An aspartate sits at the end of a run of loop residues on this target, a META domain-containing protein from Alphaproteobacteria. It offers a binder both a negative charge and a backbone open to hydrogen bonding, with a helical surface close by.

Target sequence: MRLLLLIPALAILGYCKDETVTGHGGADVIWRLAAIDNVPFTADASLWFPEEGVIAGAAPCNRFTARQAAPYPWFHAEAITVGDAACPQLEAEAQFLGTLADMTLVEVIGPVMILSTETGREMVFQAGK

Starting binder, a 124-residue nanobody: QVQLVESGGGLVQTGDSLRLSCAASGRTSSIKYMGWFRQAPGKERELVAAINISNGVTYYADFAKGRFTISRDNAKNMLYLRMSSLKPEDTAVYYCAARHPSVYSRDPEDYDYWGQGTQVTVSS

Backbone model:
Amino acid sequence: MRLLLLIPALAILGYCKDETVTGHGGADVIWRLAAIDNVPFTADASLWFPEEGVIAGAAPCNRFTARQAAPYPWFHAEAITVGDAACPQLEAEAQFLGTLADMTLVEVIGPVMILSTETGREMVFQAGK
Amino acid sequence: QVQLVESGGGLVQTGDSLRLSCAASGRTSSIKYMGWFRQAPGKERELVAAINISNGVTYYADFAKGRFTISRDNAKNMLYLRMSSLKPEDTAVYYCAARHPSVYSRDPEDYDYWGQGTQVTVSS
């Protein structure tokens, strides 16, 4: 048991250290929201993974942060914390942040990141500069 | 229809922590946002923090980020504001507020229900 924990635990610990979307192609990219449920999203929304366990982003009116410690391909944006600005795009912001809070799965395929739920909801992001 | 009652205010010293509570009662099922506002003497009532009670998304004023935490206990119909690293400029009457729409607002005029307020005084 302890020898198995040491050898697979070192691999598991290293693997768990790299398990989040940050370690699976998410890092060092600004992900710009293109669509929710196959409907183009016309307001500006983006997010990125500045470090393991963290989401940062720009919602249509406010910057926000969240925690994301779920191992890939699982996803949870927890404790979404936003600024206090009001702007004409608050309904789009509510849609973006509310949908993000519901996502449970993530897939990164080259320049595309897809967040989804088991019920078929999805958010499609494109890599940007 | 909805009644909000704050508690937990008082006199504290710079650097202290304090937790404010807001008990909500009545027809609370139609409320989508709750928040804390404060009003210092001679100033306008201003947002401290707000929370979407369905999905937990929180909004914070710049002065509150990193020092204050808004939270809700759905089972108890309670809203909390934990304030840490308190400063004399945090001295104000703190109000619990609630609104029906599921879209954030920082404008006090957009809130439908208000408590009577609880005084927080931070001495140097």
């Amino acid at each position: 048991m302890r020898l198995l924990l040491l050898i697979p635990a070192l691999a598991i610990l290293g693997y768990c250290k790299d398990e989040t979307v940050t370690g699976h192609g998410g890092a060092d990219v600004i992900w710009r929201l293109a669509a929710i449920d196959n409907v183009p999203f016309t307001a500006d929304a983006s997010l990125w993974f500045p470090e393991e366990g963290v989401i940062a982003g720009a919602a249509p009116c406010n910057r926000f942060t969240a925690r994301q410690a779920a191992p890939y391909p699982w996803f949870h944006a927890e404790a979404i914390t936003v600024g206090d600005a009001a702007c004409p795009q608050l309904e789009a912001e509510a849609q973006f942040l509310g949908t993000l809070a519901d996502m449970t799965l993530v897939e990164v395929i080259g320049p595309v990141m897809i967040l989804s739920t088991e019920t078929g909801r999805e958010m499609v992001f494109q890599a940007g500069k | 229809q909805v009644q909000l009652v704050e508690s937990g205010g008082g006199l504290v010293q710079t650097g202290d922590s304090l937790r404010l509570s807001c008990a909500a009662s009545g027809r609370t099922s139609s409320i989508k946002y709750m928040g804390w506002f404060r009003q210092a003497p001679g100033k306008e009532r201003e947002l401290v923090a707000a929370i979407n009670i369905s999905n937990g998304v929180t909004y914070y004023a710049d002065f509150a980020k990193g020092r204050f935490t808004i939270s809700r206990d759905n089972a108890k119909n309670m809203l909390y504001l934990r304030m840490s690293s308190l400063k004399p400029e945090d001295t104000a009457v703190y109000y619990c507020a609630a609104r029906h729409p599921s879209v954030y607002s920082r404008d006090p005029e957009d809130y439908d229900y208000w408590g009577q307020g609880t005084q927080v005084t931070v001495s140097s």

Numbering is sequential along each chain, with no antibody scheme applied. All structures and binding outcomes here are computed, and none has been measured.

The aspartate is target D84. In the starting model, binder Y104 and R106 hydrogen-bond to its backbone, and R106 adds a salt bridge, while binder D62 puts a like charge nearby. Binder T58 and Y60 pair backbone to backbone with the loop from target I80 to D84, and binder V57 and V103 reach target L97 and L90 on the helical side. Each variant is built on and compared with the reference, the best design so far.

## Variant 1: S54G

Binder S54, in CDR2, has no lasting contact with the target. With glycine there, predicted affinity rises, and this becomes the reference. G54 makes no steady contact either, so any benefit is probably indirect, perhaps through greater backbone freedom.

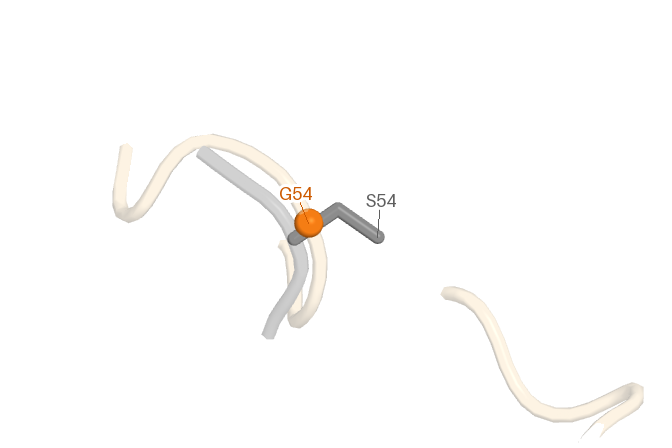
S54G, with no target residue near enough to draw; close-ups show old side chains in gray, new ones in orange and target residues in blue. In every panel, a dashed line is a polar contact in that particular model; the text goes by what most predictions agree on, which may be fewer bonds.

## Variant 2: V103L

Binder V103, in CDR3, rests against target L90 and E91. Lengthening it to leucine is predicted to impair binding severely. The model finds no reliable pose, suggesting that even a modest change in shape is awkward in this background.

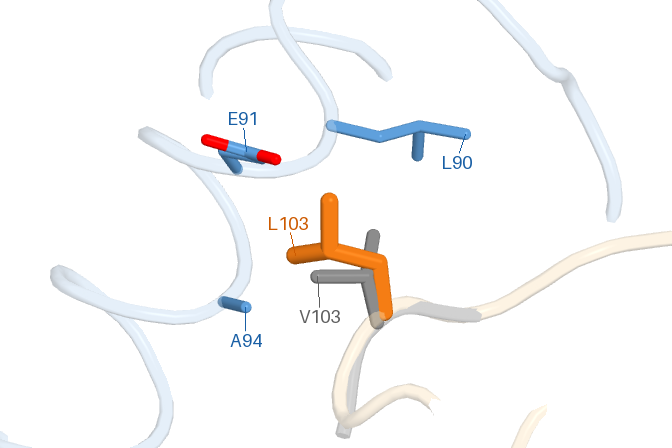
V103L overlaid on the reference pose, beside target L90, E91 and A94.

## Variant 3: Y59N/V103N/Y104N

Binder Y59 lies against target V82 and hydrogen-bonds to E93, V103 meets L90 and E91, and Y104 contacts D84 and L90. Predicted affinity falls steeply, with no dependable binding arrangement. Small polar amides probably cannot replace so much nonpolar surface.

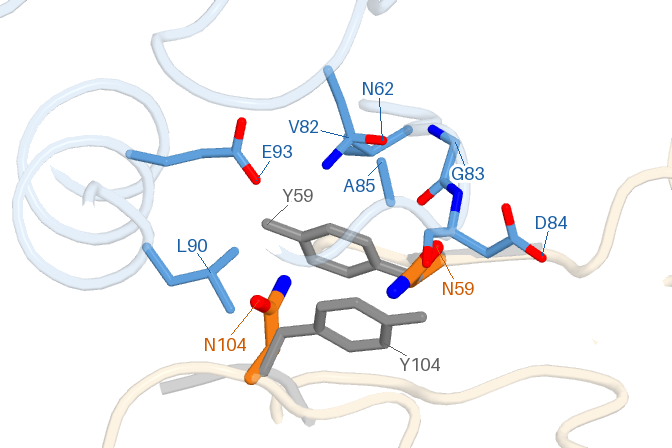
Y59N and Y104N on the reference pose, near target V82, D84, L90 and E93.

## Variant 4: T58M/V103L

Binder T58 pairs with the backbone of target I80 and V82 and makes a further hydrogen bond to the I80 backbone, while V103 touches L90 and E91. This variant ranks far worse and cannot be placed with confidence. Adding methionine does not rescue V103L.

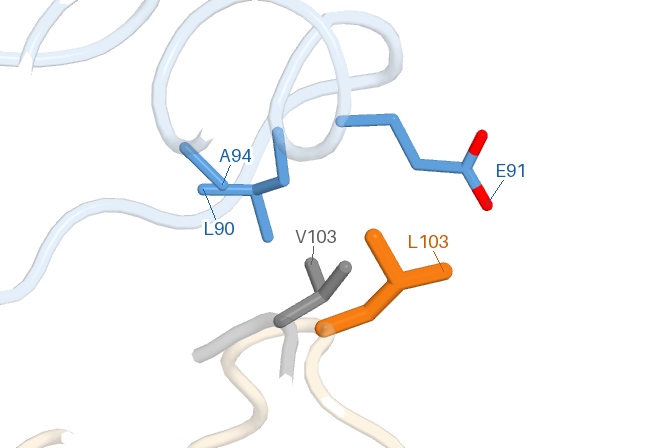
V103L on the reference pose, with target L90, E91 and A94.

## Variant 5: V57I/V103W/Y104K

Binder V57 sits against target I80 and L97, V103 against L90 and E91, and Y104 against D84 and L90. By the model, the variant is much less likely to bind, and its pose is uncertain. Tryptophan may crowd the helix, or lysine may replace the ring poorly, but the effects cannot be separated.

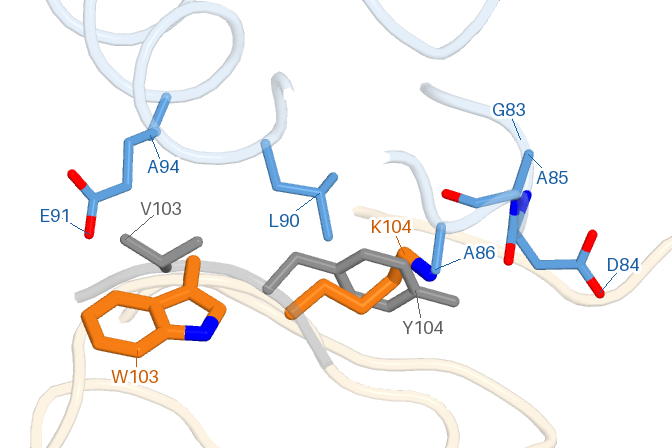
V103W and Y104K on the reference pose, near target D84, L90 and E91.

## Variant 6: Y59N/S102P

Binder Y59 contacts target V82 and E93, whereas S102 only grazes A94. The modelled interface deteriorates sharply, leaving no trustworthy pose. Losing the aromatic ring is a plausible cause, though proline could also reshape CDR3.

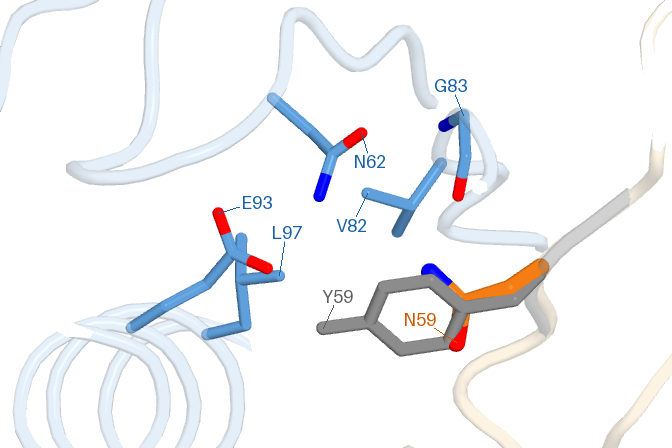
Y59N on the reference pose, beside target V82, E93 and L97.

## Variant 7: Y104L/R106N

Binder Y104 hydrogen-bonds to the backbone of target D84 and touches L90, and R106 now leans on A86. The pair ranks far worse, with no convincing complex. Giving up both a hydrogen bond and a positive charge near the aspartate may be too costly for this reference.

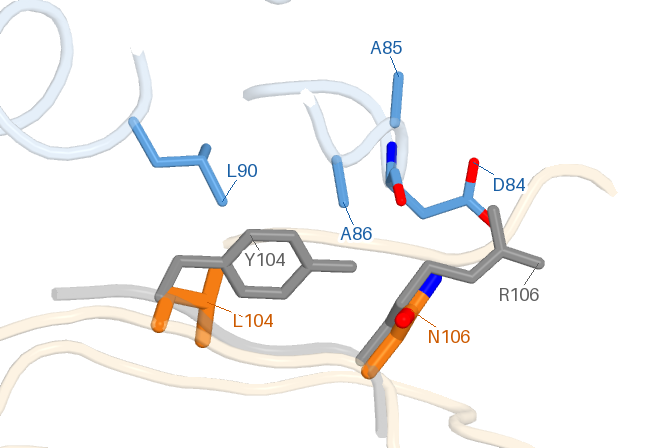
Y104L and R106N on the reference pose, near target D84, A86 and L90.

## Variant 8: Y104P

Here only binder Y104 changes, removing the ring that contacts target D84 and L90. Predicted affinity falls a long way, and no reliable pose emerges. This reference appears either to depend on the tyrosine or to accommodate a rigid proline poorly.

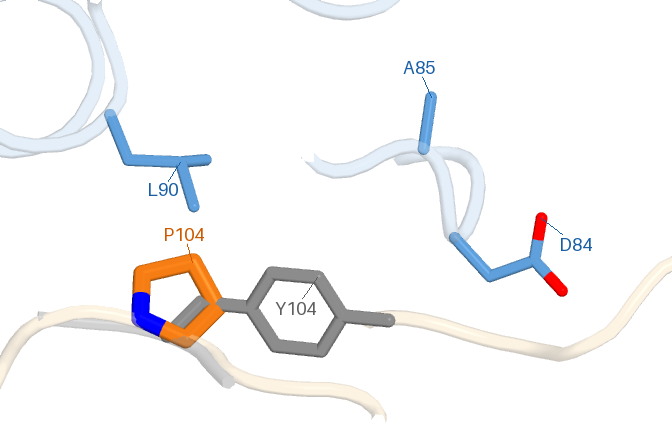
Y104P on the reference pose, with target D84, A85 and L90.

## Variant 9: T58R/Y59V/V103Y

Binder T58 pairs with the target loop, Y59 meets V82 and E93, and V103 meets L90 and E91. The combination is predicted to impair binding greatly, and its position is unresolved. Added charge, a lost ring and extra bulk against the helix are all possible causes.

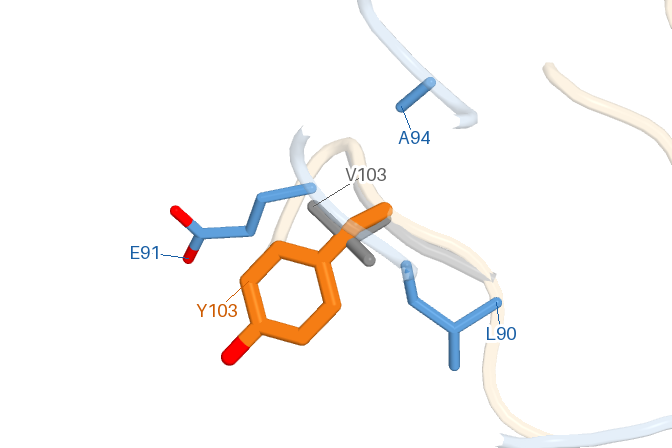
V103Y on the reference pose, facing target L90, E91 and A94.

## Variant 10: T58L/R106K

Binder T58 hydrogen-bonds along target I80 and V82, and R106 touches A86. The modelled interface deteriorates badly. L58 keeps the backbone pairing but lacks threonine's extra bond to I80, and K106 shifts to D84. Binder Y59 also loses its bond to target E93, and Y104 its contact with L90, so the cost may be spread across the interface.

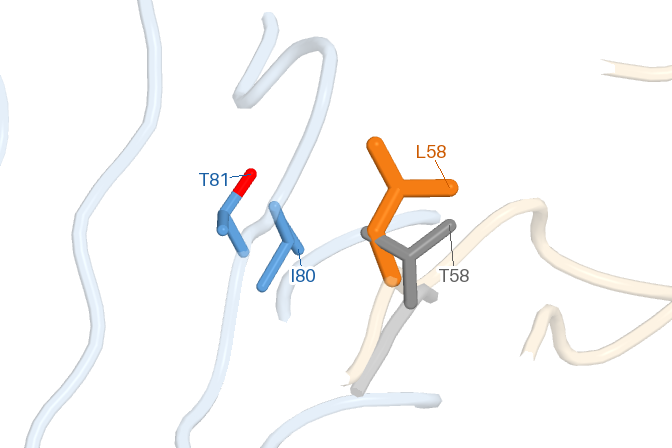
T58L beside target I80 and T81.

## Variant 11: Y59P/V103K/Y104K

These substitutions replace the binder side chains that meet target V82 and E93, L90 and E91, and D84 and L90, respectively. The variant ranks far worse, without a credible pose. Proline may distort the pairing strand, and the lysines, despite acidic neighbours, may suit L90 poorly.

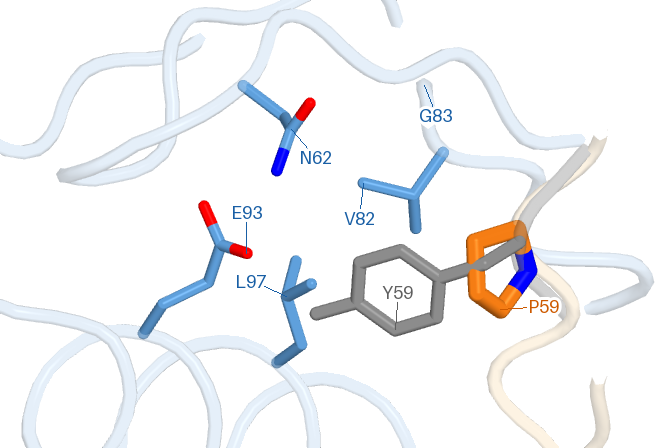
Y59P on the reference pose, near target V82, G83 and E93.

## Variant 12: V57I/T58M/V103L

Binder V57 contacts target I80 and L97, T58 pairs with the loop, and V103 contacts L90 and E91. The modelled interface improves, and all three substitutions enter the reference.

I57 and L103 keep their predecessors' partners, while M58 retains the backbone pairing and reaches target A79. Binder Y59 no longer hydrogen-bonds to target E93. Only V57I separates this design from variant 4, so isoleucine makes the difference in this combination, perhaps by filling the space between I80 and L97 more fully.

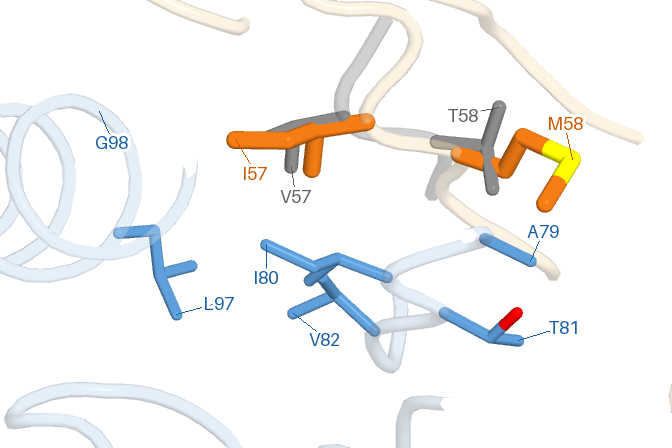
V57I and T58M among target A79, I80, V82 and L97.

## Variant 13: I57Y/M58Q/Y59H

Binder I57 lies against target I80 and L97, M58 against A79, and Y59 against V82. Predicted affinity falls drastically, and the model cannot settle on a pose. A more polar run of side chains probably matches this hydrophobic surface badly.

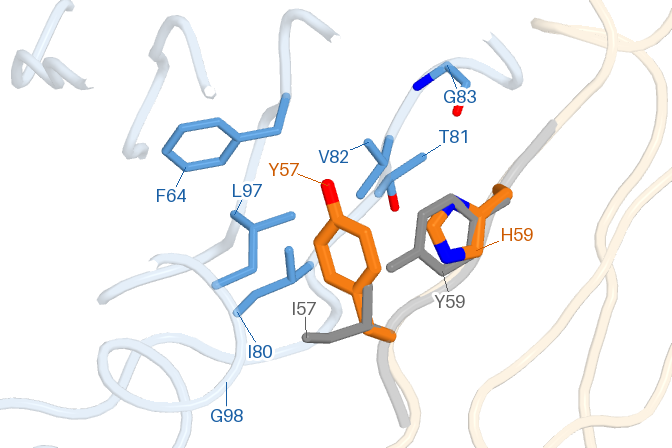
I57Y and Y59H on the reference pose, near target I80, V82 and L97.

## Variant 14: Y104P/R106K

Binder Y104 contacts target D84 and hydrogen-bonds to its backbone, while R106 only brushes D84 and A86. The pair is predicted to improve binding and is carried forward.

P104 rests on target L90, K106 just reaches D84, and binder D62 no longer sits close to that aspartate. A new nonpolar contact and less repulsion may outweigh the lost hydrogen bond. Both substitutions appeared in poorly ranked variants on the earlier reference, so their value seems to depend on their surroundings.

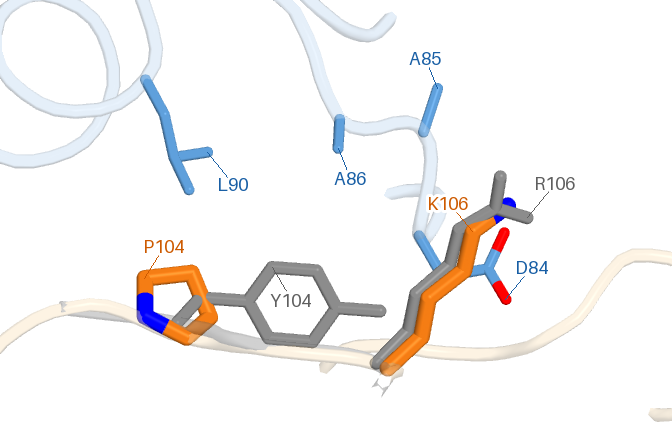
Y104P and R106K near target D84, A86 and L90.

## Variant 15: Y33F/I53V/P101G

Binder Y33, I53 and P101, one in each CDR, make no steady target contact. By the model, this variant is more likely to bind, and it becomes the reference. The new residues make no steady contact either, so the interface contacts do not explain the gain.

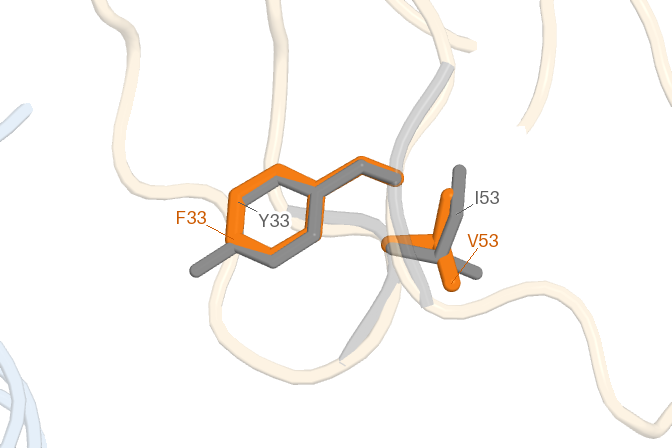
Y33F and I53V, with no target residue near enough to draw.

## Variant 16: I57A/P104A

Binder I57 touches target I80 and L97, and P104 touches L90. With both cut back to alanine, the design ranks far worse and has no reliable pose. Methyl groups are probably too small to maintain that packing, though either substitution could dominate.

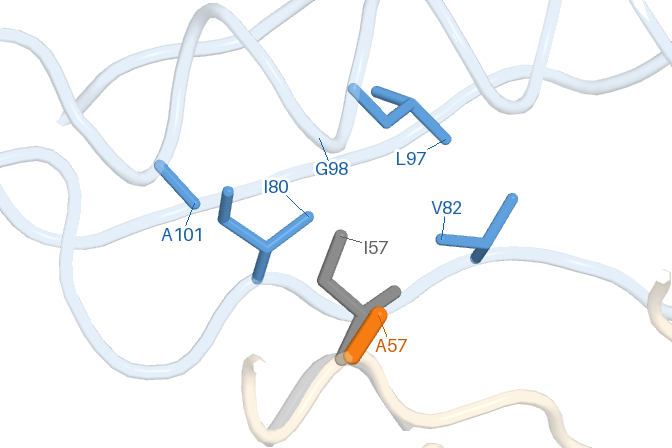
I57A on the reference pose, beside target I80, V82 and L97.

## Variant 17: G56N/Y59S/L103I

Binder G56 skims target I80, Y59 lies on V82, and L103 meets E91. Predicted affinity falls sharply. N56 and S59 keep the same partners, I103 touches both L90 and E91, and binder K106 settles against target D84, but P104 loses L90. That loss and serine's smaller surface may matter more than the contacts gained.

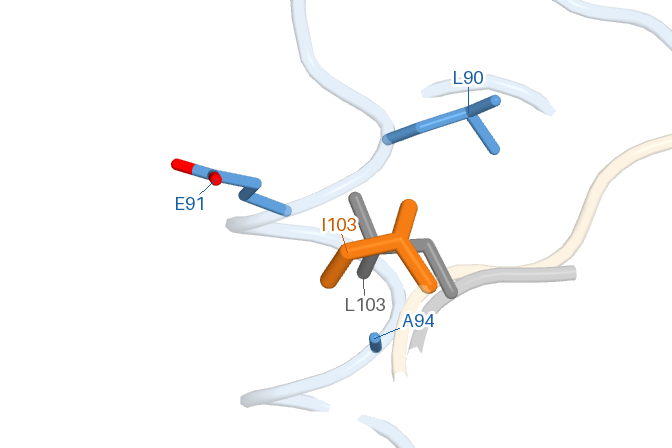
L103I beside target L90, E91 and A94.

## Variant 18: N55L/Y59D/K106Q

Binder N55 lightly touches target G98 and A101, Y59 covers V82, and K106 grazes D84. The modelled interface deteriorates severely, with no dependable pose. Replacing a ring with aspartate while removing a positive charge probably suits a site bearing D84 and E93 poorly.

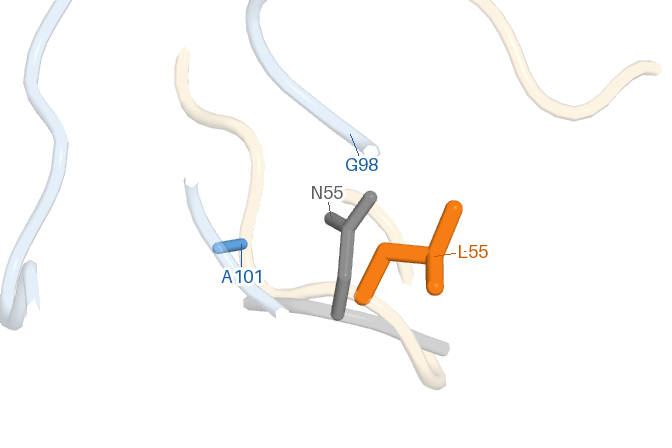
N55L on the reference pose, near target G98 and A101.

## What the target wants

The best design is variant 15, which ranks far better than the start and has a confidently predicted interface. It carries Y33F/I53V/S54G/V57I/T58M/P101G/V103L/Y104P/R106K.

Final sequence: QVQLVESGGGLVQTGDSLRLSCAASGRTSSIKFMGWFRQAPGKERELVAAINVGNGIMYYADFAKGRFTISRDNAKNMLYLRMSSLKPEDTAVYYCAARHGSLPSKDPEDYDYWGQGTQVTVSS

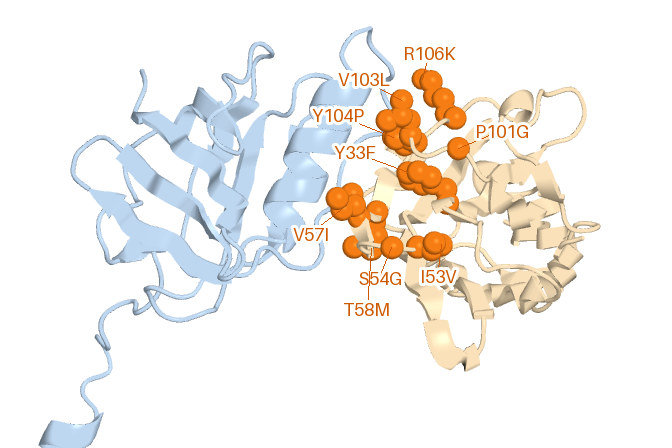
The final complex, with the target pale blue, the binder pale orange and side chains that differ from the start as orange spheres.

The predictions favor backbone pairing flanked by nonpolar packing. Binder M58 and Y60 pair with target I80, V82 and D84, and their side chains rest on A79 and T81. Binder position 57 suits a branched hydrophobic residue, here isoleucine, against target I80 and L97. Tyrosine at binder 59 covers target V82, and every variant replacing it ranks far worse, although none changes it alone.

In CDR3, the model favors compact nonpolar residues, with L103 against target E91 and P104 against L90, but only alongside the accompanying substitutions. The starting salt bridge to target D84 appears dispensable, though every variant without a positive residue at binder 106 fares poorly.

The predictions argue against combinations that make binder positions 57 to 59 more polar, shrink 57 and 104 to alanine, or put aromatic, polar or charged side chains at 103. They also favor judging substitutions together, since one that ranks poorly alone can belong to a better design.